Substitutions in a nanobody designed against a Bacillota phosphatase

A lysine projects from a helix of the target, a protein tyrosine/serine phosphatase from Bacillota, and meets aromatic, acidic and amide side chains of the starting binder, a 118-residue nanobody. All structures and binding outcomes here are computed predictions, not experimental measurements.

Target sequence: MGKIYLEGADNTRDLGGLKTTEGAVIKDKQLIRSNRLSRITQKDKILLETEYHLQKILDLRTPMEVEQEPDLEVAGAVYENIPFFMESMVGVSREQETRKQMLHMEEFPEMSDIYKMMIKEEFCRKQISQAVREIMNTKNGAVLWHCTEGKDRCGLLSATILFLLDVSEDDVMEDYLKTNKAAITRVEKLKKKLHLAGLHREKIEKIEGYFVAKEEFLNAALKTMKEEYGSINQFMIKGLNISMQQKEDFKQKVLE

Starting nanobody: QVKLEESGGGLVQAGGSLRLSCAASGSMSYFISAGWFRQAPGKEREFVADILFTGGYAYYADSVKGRFTIYRDNYKNTVYLQMNSLKPEDTAVYYCNAADSDTGDSYWGQGTQVTVSS

This is the structural model for those sequences.
């Protein structure tokens, strides 16, 4: 199934059609991942409402991101903001950002460390668990989850949902990397600006990591799950407090 | 359409300072970056500074490193260029430039004149 063509969001796709390791297939029009919905058009709203029967929108963005660019409403869908982290946890609070800029600090966090933090921090796990529960409990239509670009927070949640449904690591990684198709032109133009400014290749690659999905980023989260909990499955049970009954009920709902 | 409006230009003596502002008519989250280019009479437009809104990373042309600072105010939809230790060769029209978060296409302001006298 795959890409959903919206006029106002370029990284929206249906997870329907992905196969589990036992050969089951995720139903279409149930599980949707996206970038932000702040620019969707009236045509997009009607499509989500009437073709997908969108029931719930989970916004994983920080309160500051939501305030700066609020989602537009989709008729019939309940909106919930479940921020995966706060600005201060990643060093991007207003005060911290202003200080770094005024002092010409070139320091910014490695993207892999942000993925590790989302697994290690109790607050982040609590928010991920809440998002997973909302997804598992949505009935009679689709649930859509998003962050700003649909890459990191959205990608980690998508991976978690796919693992819960017993999709293989290789297929989860393949889905995660599909985000890069939406970013190609924007990233190429950014890289030209960085080269014009005289930055070395290594610095440009580090900066590029903020705008593209890389296998190493998701693997940092997966490795942390395995190290802290023994396995991805144990992370979902103990780290996210998801019972085997909840998992089986979810699989019965969304697999065919 | 989002519009960019520059302000803060003017006449200043060498060694002096100015602060340029670039305000967007909409949300700055519409962009992945915003920054400044400049154009002296008879010369091509050249890069000065840019700030990436993800992570707050700023980068500069070599000719202005250490003298200019770019930063943004998340609440005011405004990007600033603090220009210190100004030299006569900094004299130019300064243009705000922002890159669309979806396409990467450039949006340009109307420009503000900076004149540095010796």
């Amino acid at each position: 199934m795959g890409k959903i063509y919206l006029e106002g969001a370029d990284n929206t796709r249906d997870l329907g059609g992905l196969k589990t390791t036992e050969g089951a297939v995720i139903k279409d029009k149930q599980l949707i991942r996206s970038n932000r919905l702040s620019r969707i058009t009236q045509k997009d709203k009607i499509l989500l409402e009437t073709e997908y029967h969108l029931q719930k929108i989970l916004d994983l963005r920080t309160p500051m991101e939501v305030e700066q660019e609020p989602d537009l409403e989709v008729a019939g869908a309940v909106y919930e903001n479940i921020p995966f982290f706060m600005e201060s946890m990643v060093g991007v609070s207003r005060e911290q950002e202003t200080r770094k800029q005024m002092l010409h600090m070139e320091e910014f966090p490695e993207m892999s460390d942000i993925y590790k933090m989302m697994i290690k921090e109790e607050f982040c796990r609590k928010q991920i668990s809440q998002a997973v529960r909302e997804i598992m409990n949505t009935k009679n239509g689709a649930v859509l989850w998003h962050c700003t670009e649909g890459k990191d927070r959205c990608g980690l949640l998508s991976a978690t949902i796919l693992f819960l449904l017993d999709v293989s690591e290789d297929d989860v990684m393949e889905d995660y990397l599909k985000t890069n198709k939406a970013a190609i032109t924007r990233v190429e133009k950014l890289k030209k600006k960085l080269h014009l400014a005289g930055l070395h290749r290594e610095k440009i690659e580090k900066i590029e990591g903020y705008f593209v999905a890389k296998e190493e980023f998701l693997n940092a989260a997966l490795k942390t799950m395995k190290e802290e909990y023994g396995s991805i499955n144990q992370f979902m049970i103990k780290g996210l407090n998801i019972s085997m009954q909840q998992k089986e009920d979810f699989k019965q709902k969304v697999l065919e | 359409q989002v519009k960019l409006e520059e302000s803060g230009g003017g006449l200043v003596q060498a060694g002096g300072s100015l602060r340029l502002s670039c305000a967007a008519s909409g949300s700055m989250s519409y962009f992945i970056s915003a920054g400044w280019f400049r154009q002296a009479p008879g010369k091509e437009r050249e890069f000065v500074a840019d700030i990436l809104f993800t992570g707050g990373y700023a980068y500069y042309a070599d000719s202005v490193k250490g003298r200019f600072t770019i930063y943004r105010d998340n609440y005011k939809n405004t990007v600033y260029l603090q220009m210190n230790s100004l030299k006569p060769e900094d004299t130019a029209v300064y243009y705000c430039n922002a890159a669309d978060s979806d396409t990467g296409d450039s949006y340009w302001g109307q420009g503000t004149q900076v004149t540095v006298s010796s």

Numbering runs sequentially along each chain and follows no antibody scheme. The lysine, target K193, contacts binder F37, D50 and N97. Each mutant alters the baseline, the best binder design so far.

D102Y/T103I changes CDR3, where D102 forms a salt bridge with target R39 near the like-charged D10, and the T103 backbone hydrogen-bonds to target K189. The predicted interface is about as good as the baseline's, and neither substitution is kept. The pose shifts, with Y102 lying against target G8, A9 and D10 and bonding to N35, while I103 finds no steady partner. Gains may offset losses.

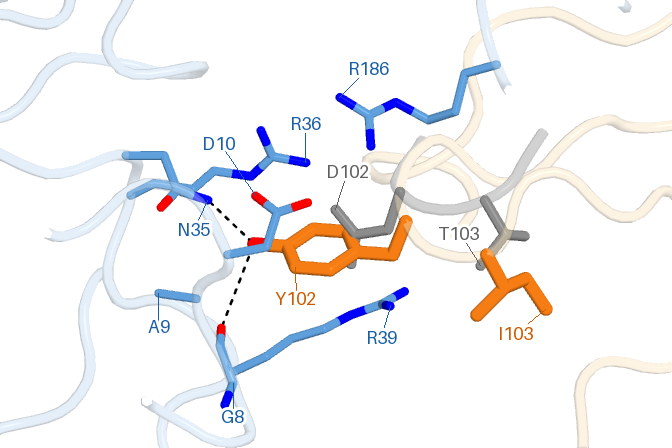
D102Y/T103I near target D10, N35 and R39, with old side chains gray, new ones orange and target residues blue. These views use one predicted model apiece and draw its polar contacts as dashes; the text follows the consensus of the predictions, so the two can differ.

Y57G/D102N removes that same charge and a CDR2 ring resting on target E106, F108, L199 and I207. The pair is predicted to disfavor binding and is dropped. No reliable pose emerges; lost aromatic packing is a plausible cause, but the two effects cannot be separated.

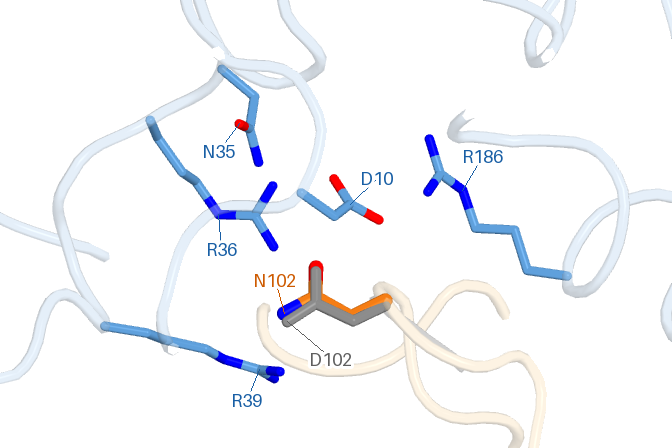
D102N near target D10, R36 and R39.

In I32Q/S101R, the original CDR1 isoleucine touches target R186, and the CDR3 serine hydrogen-bonds to target R36, R39 and R186. Modelled binding is superior, and this mutant becomes the baseline. R101 forms a salt bridge with target E149 despite the nearby positive R36, while Q32 only grazes the target. The new charge pair may explain the gain, although neither substitution is tested alone.

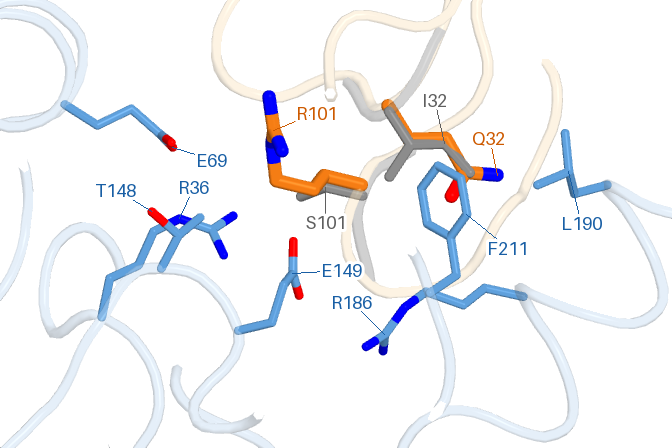
I32Q/S101R near target R36, E149, R186 and L190.

S33A removes a CDR1 hydroxyl that hydrogen-bonds to target K193 in this baseline. The complex is predicted to be far looser, so serine stays. The mutant cannot be placed with confidence, suggesting that this polar contact helps seat the lysine.

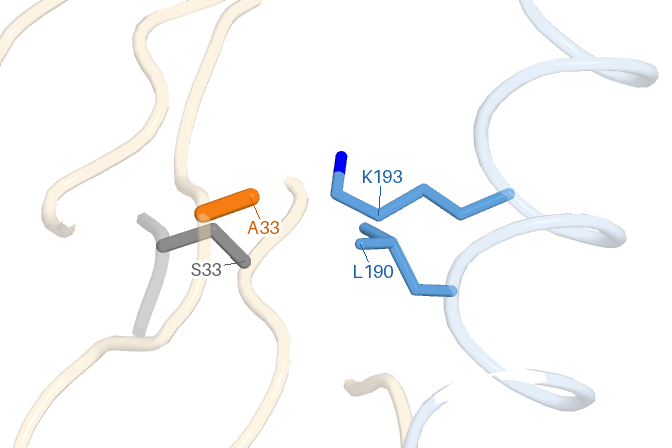
S33A beside target L190 and K193.

S29G/D105M replaces a CDR1 serine that bonds to the target Q68 backbone and touches E69, and a CDR3 aspartate paired with target K189. Predicted binding worsens greatly, and the baseline stands. The pose is uncertain, and either lost polar contact could be responsible.

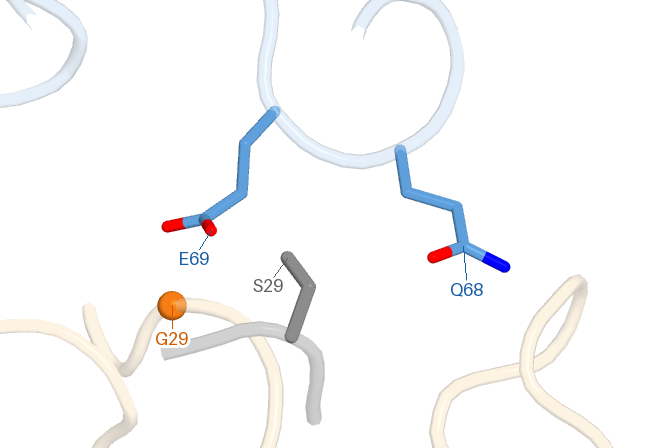
S29G, overlaid on the earlier pose, near target Q68 and E69.

S29K/G104Y enlarges the same serine and a CDR3 glycine that skims target R186 and K189. The computed interface is far worse, and both are discarded. Crowding is conceivable at either position, but there is no dependable structure to show it.

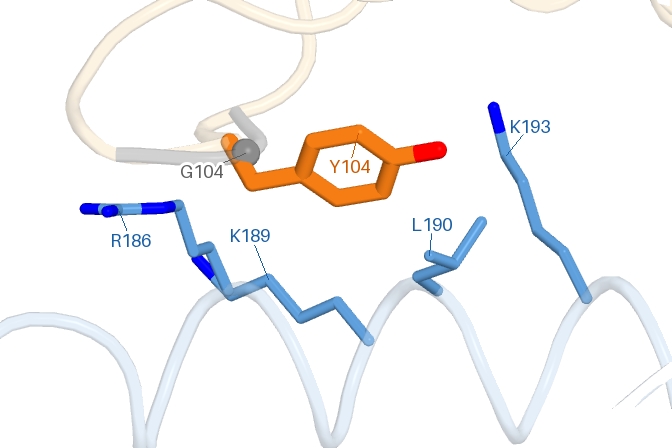
G104Y near target R186 and K189.

S33I/Y57E replaces the hydroxyl bonded to target K193 and the ring lying on target M105, F108, L199 and I207. Together they are expected to disfavor binding strongly and are rejected. No pose is well defined. A hydrocarbon beside a charge and a charge among nonpolar residues both seem poor matches.

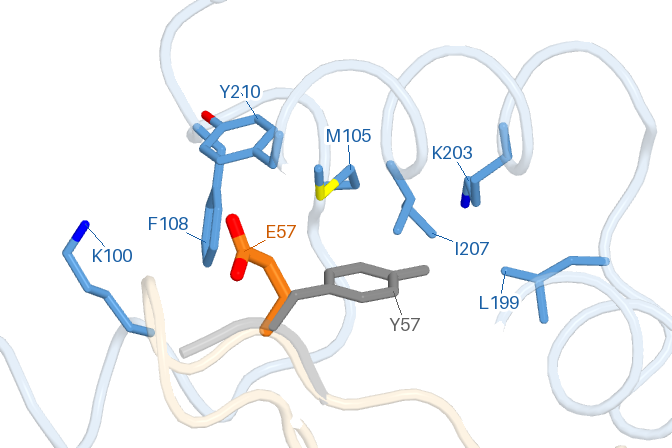
Y57E, overlaid on the earlier pose, near target M105, F108, L199 and I207.

S33N offers target K193 an amide in place of the serine hydroxyl. Its modelled binding is inferior, and serine remains. N33 only brushes target L190 and K193, so polarity without suitable geometry appears insufficient.

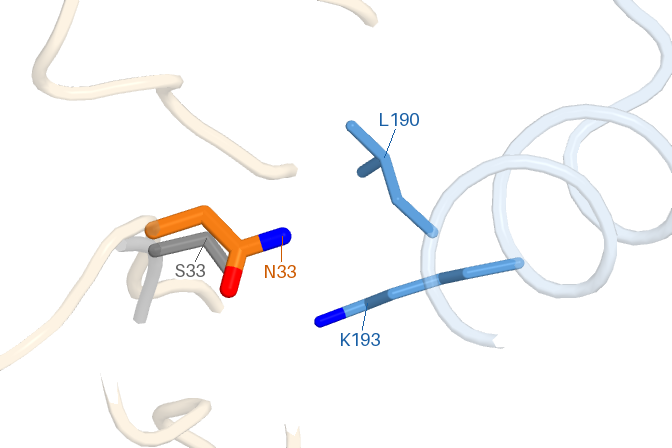
S33N beside target L190 and K193.

S33D exchanges the same hydrogen-bonding serine for a short acid. The predicted complex is about as tight as the baseline, which is retained. D33 forms a salt bridge with target K193 while binder D50 loses its own, so one interaction probably just replaces another.

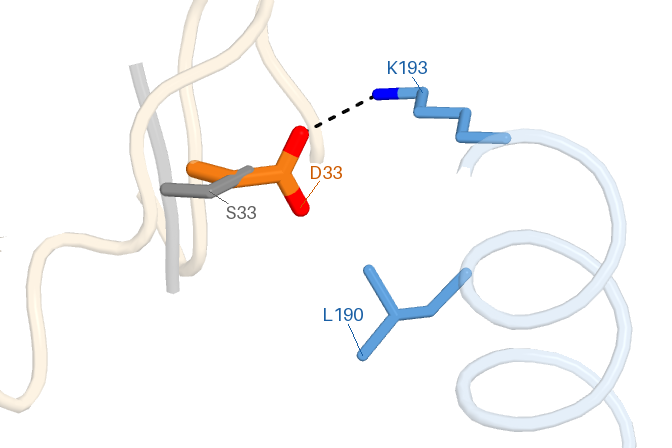
S33D beside target L190 and K193.

A99I enlarges a CDR3 alanine that scarcely reaches target K193. Predicted binding improves, and I99 joins the baseline. It nestles against target K189, L190 and K193, and binder Q32 gains contacts with target R186 and L190. The branched side chain probably fills space along the helix, where even the lysines offer hydrocarbon stems.

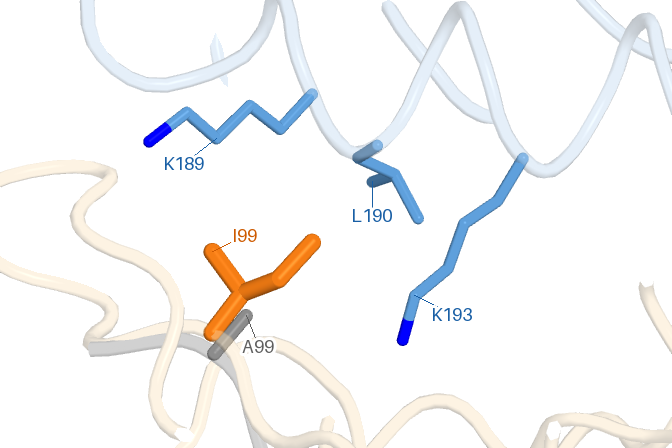
A99I beside target K189, L190 and K193.

G55N adds a side chain to a CDR2 position in faint contact with target V92, E97 and K100. The computed interface is better, and N55 is carried forward. It rests on target F108 and Y210, while binder T54 regains contact with target F211 and binder A58 forms a backbone hydrogen bond with target M105. The loop seems to sit better against this aromatic patch.

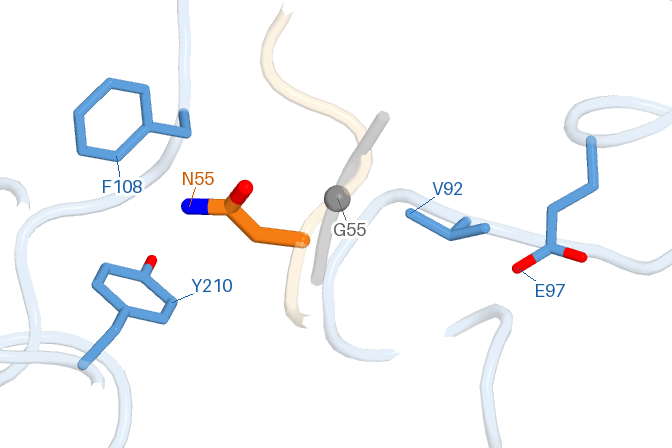
G55N near target V92, E97, F108 and Y210.

L52N replaces a CDR2 leucine lying against target L190 and I207. It is predicted to disfavor binding severely, and leucine stays. No trustworthy pose is found. Since the two residues are similar in size, the likely cost is a polar amide in a hydrophobic site.

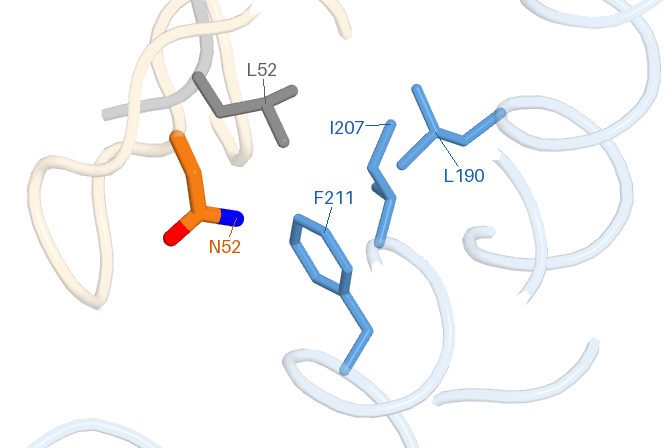
L52N near target L190, I207 and F211.

S33E puts a longer acid where serine bonds to target K193. Modelled binding is inferior, and the mutant is set aside. E33 makes a salt bridge with the lysine, but neighboring binder Q32 loses its contacts with target R186 and L190. The extra length may displace CDR1.

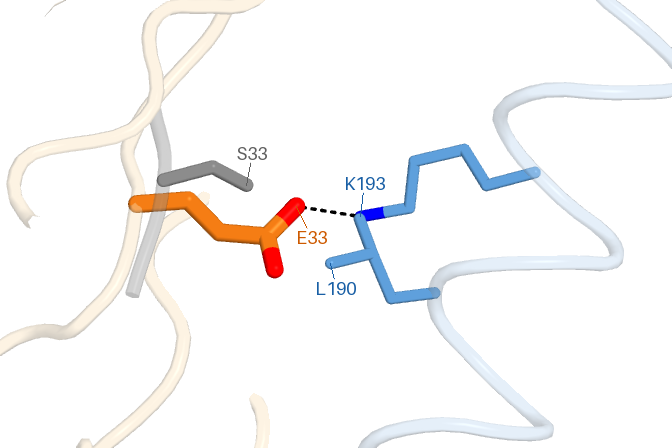
S33E beside target L190 and K193.

N55F substitutes a ring for the amide touching target F108 and Y210. The complex is expected to be about equally tight, so N55 remains. F55 keeps both partners and adds target I207, but binder L52 loses that same residue and the binder A58 backbone bond disappears. These changes plausibly cancel.

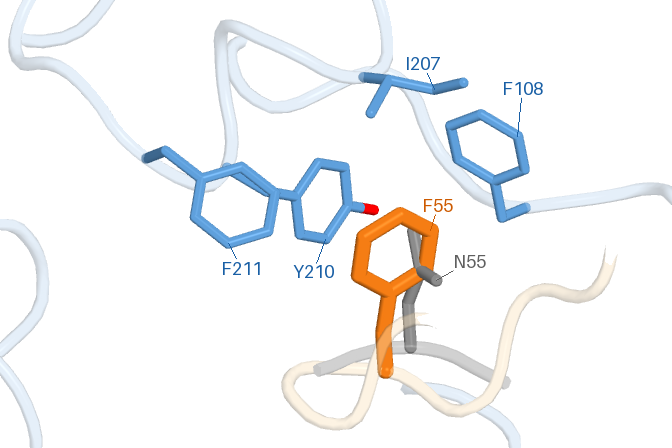
N55F near target F108, I207 and Y210.

Y57H/D105L alters the tyrosine now lying on target E106, F108 and I207, and an aspartate now only grazing target K189. Predicted binding worsens sharply, and neither is kept. The placement is unreliable. A smaller, more polar ring may cover the patch poorly, although L105 could also contribute.

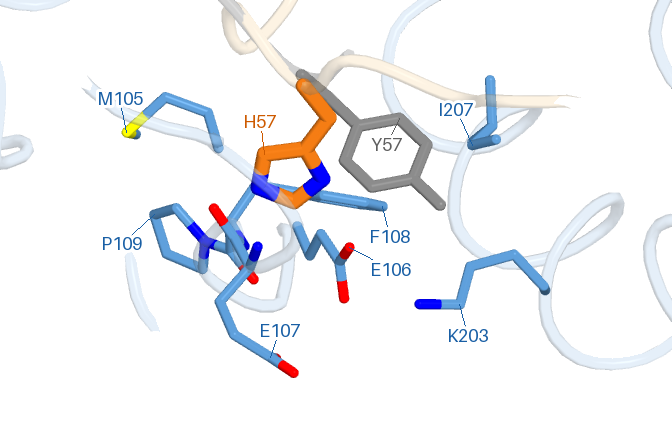
Y57H, overlaid on the earlier pose, near target E106, F108 and I207.

Y59F removes the hydroxyl from a CDR2 ring set against target L194, A197 and L199. The predicted interface roughly equals the baseline's, and tyrosine is retained. F59 preserves those contacts and also touches target K193, suggesting that the hydroxyl is dispensable.

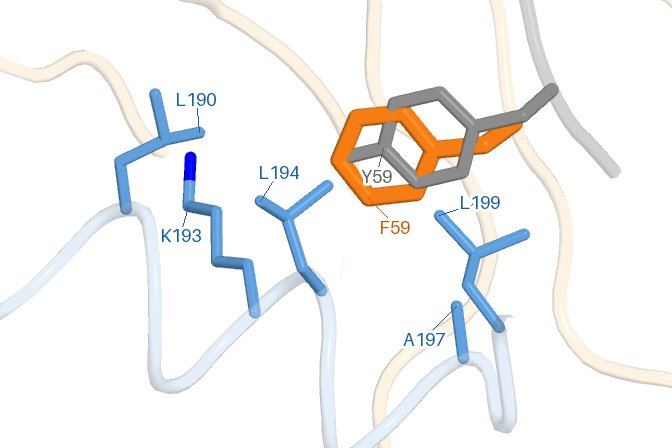
Y59F near target K193, L194, A197 and L199.

Y59N/R101G removes that ring and the arginine that touches target T148 and pairs with E149. The combination is predicted to disfavor binding heavily and is rejected. With no convincing pose, the loss may reflect the missing packing, the missing salt bridge or both.

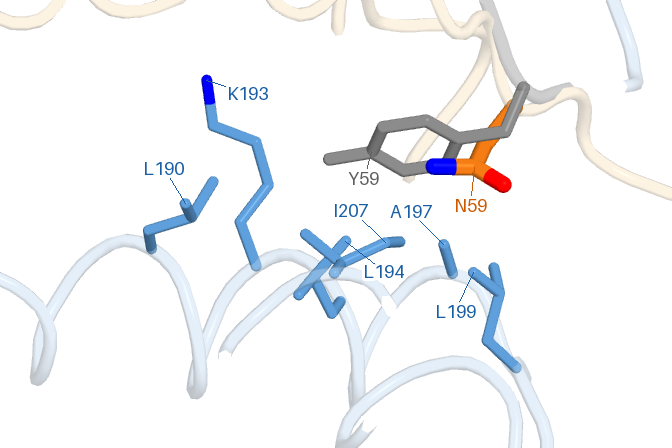
Y59N, overlaid on the earlier pose, near target L194, A197 and L199.

The best design overall carries I32Q/G55N/A99I/S101R. It has a confidently modelled interface and is predicted to bind far better than the starting nanobody.

Final sequence: QVKLEESGGGLVQAGGSLRLSCAASGSMSYFQSAGWFRQAPGKEREFVADILFTNGYAYYADSVKGRFTIYRDNYKNTVYLQMNSLKPEDTAVYYCNAIDRDTGDSYWGQGTQVTVSS

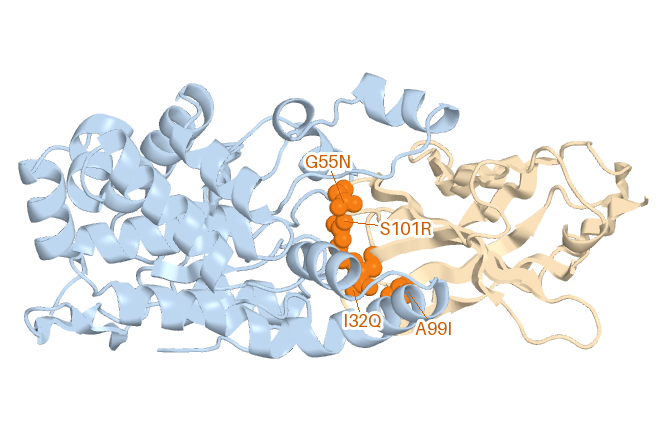
The final complex, with the target pale blue, the binder pale orange and side chains that differ from the start as orange spheres.

Against this target, the predictions favor surrounding K193 with polar partners at binder S33, D50 and N97, together with a branched hydrophobic residue at 99. Position 33 suits serine or aspartate, whereas alanine, asparagine and glutamate fare worse. The target's nonpolar surface favors leucine at binder 52, asparagine or phenylalanine at 55, tyrosine or phenylalanine at 59 and, on the evidence of paired substitutions only, tyrosine at 57. In the charged region, the favored design sets binder R101 against target E149, and binder D100 and D102 against target R39, although their individual contributions are not isolated. The predictions argue against a polar residue at 52, against giving up the large rings at 57 and 59, and against counting a new contact as a gain when it displaces an existing one.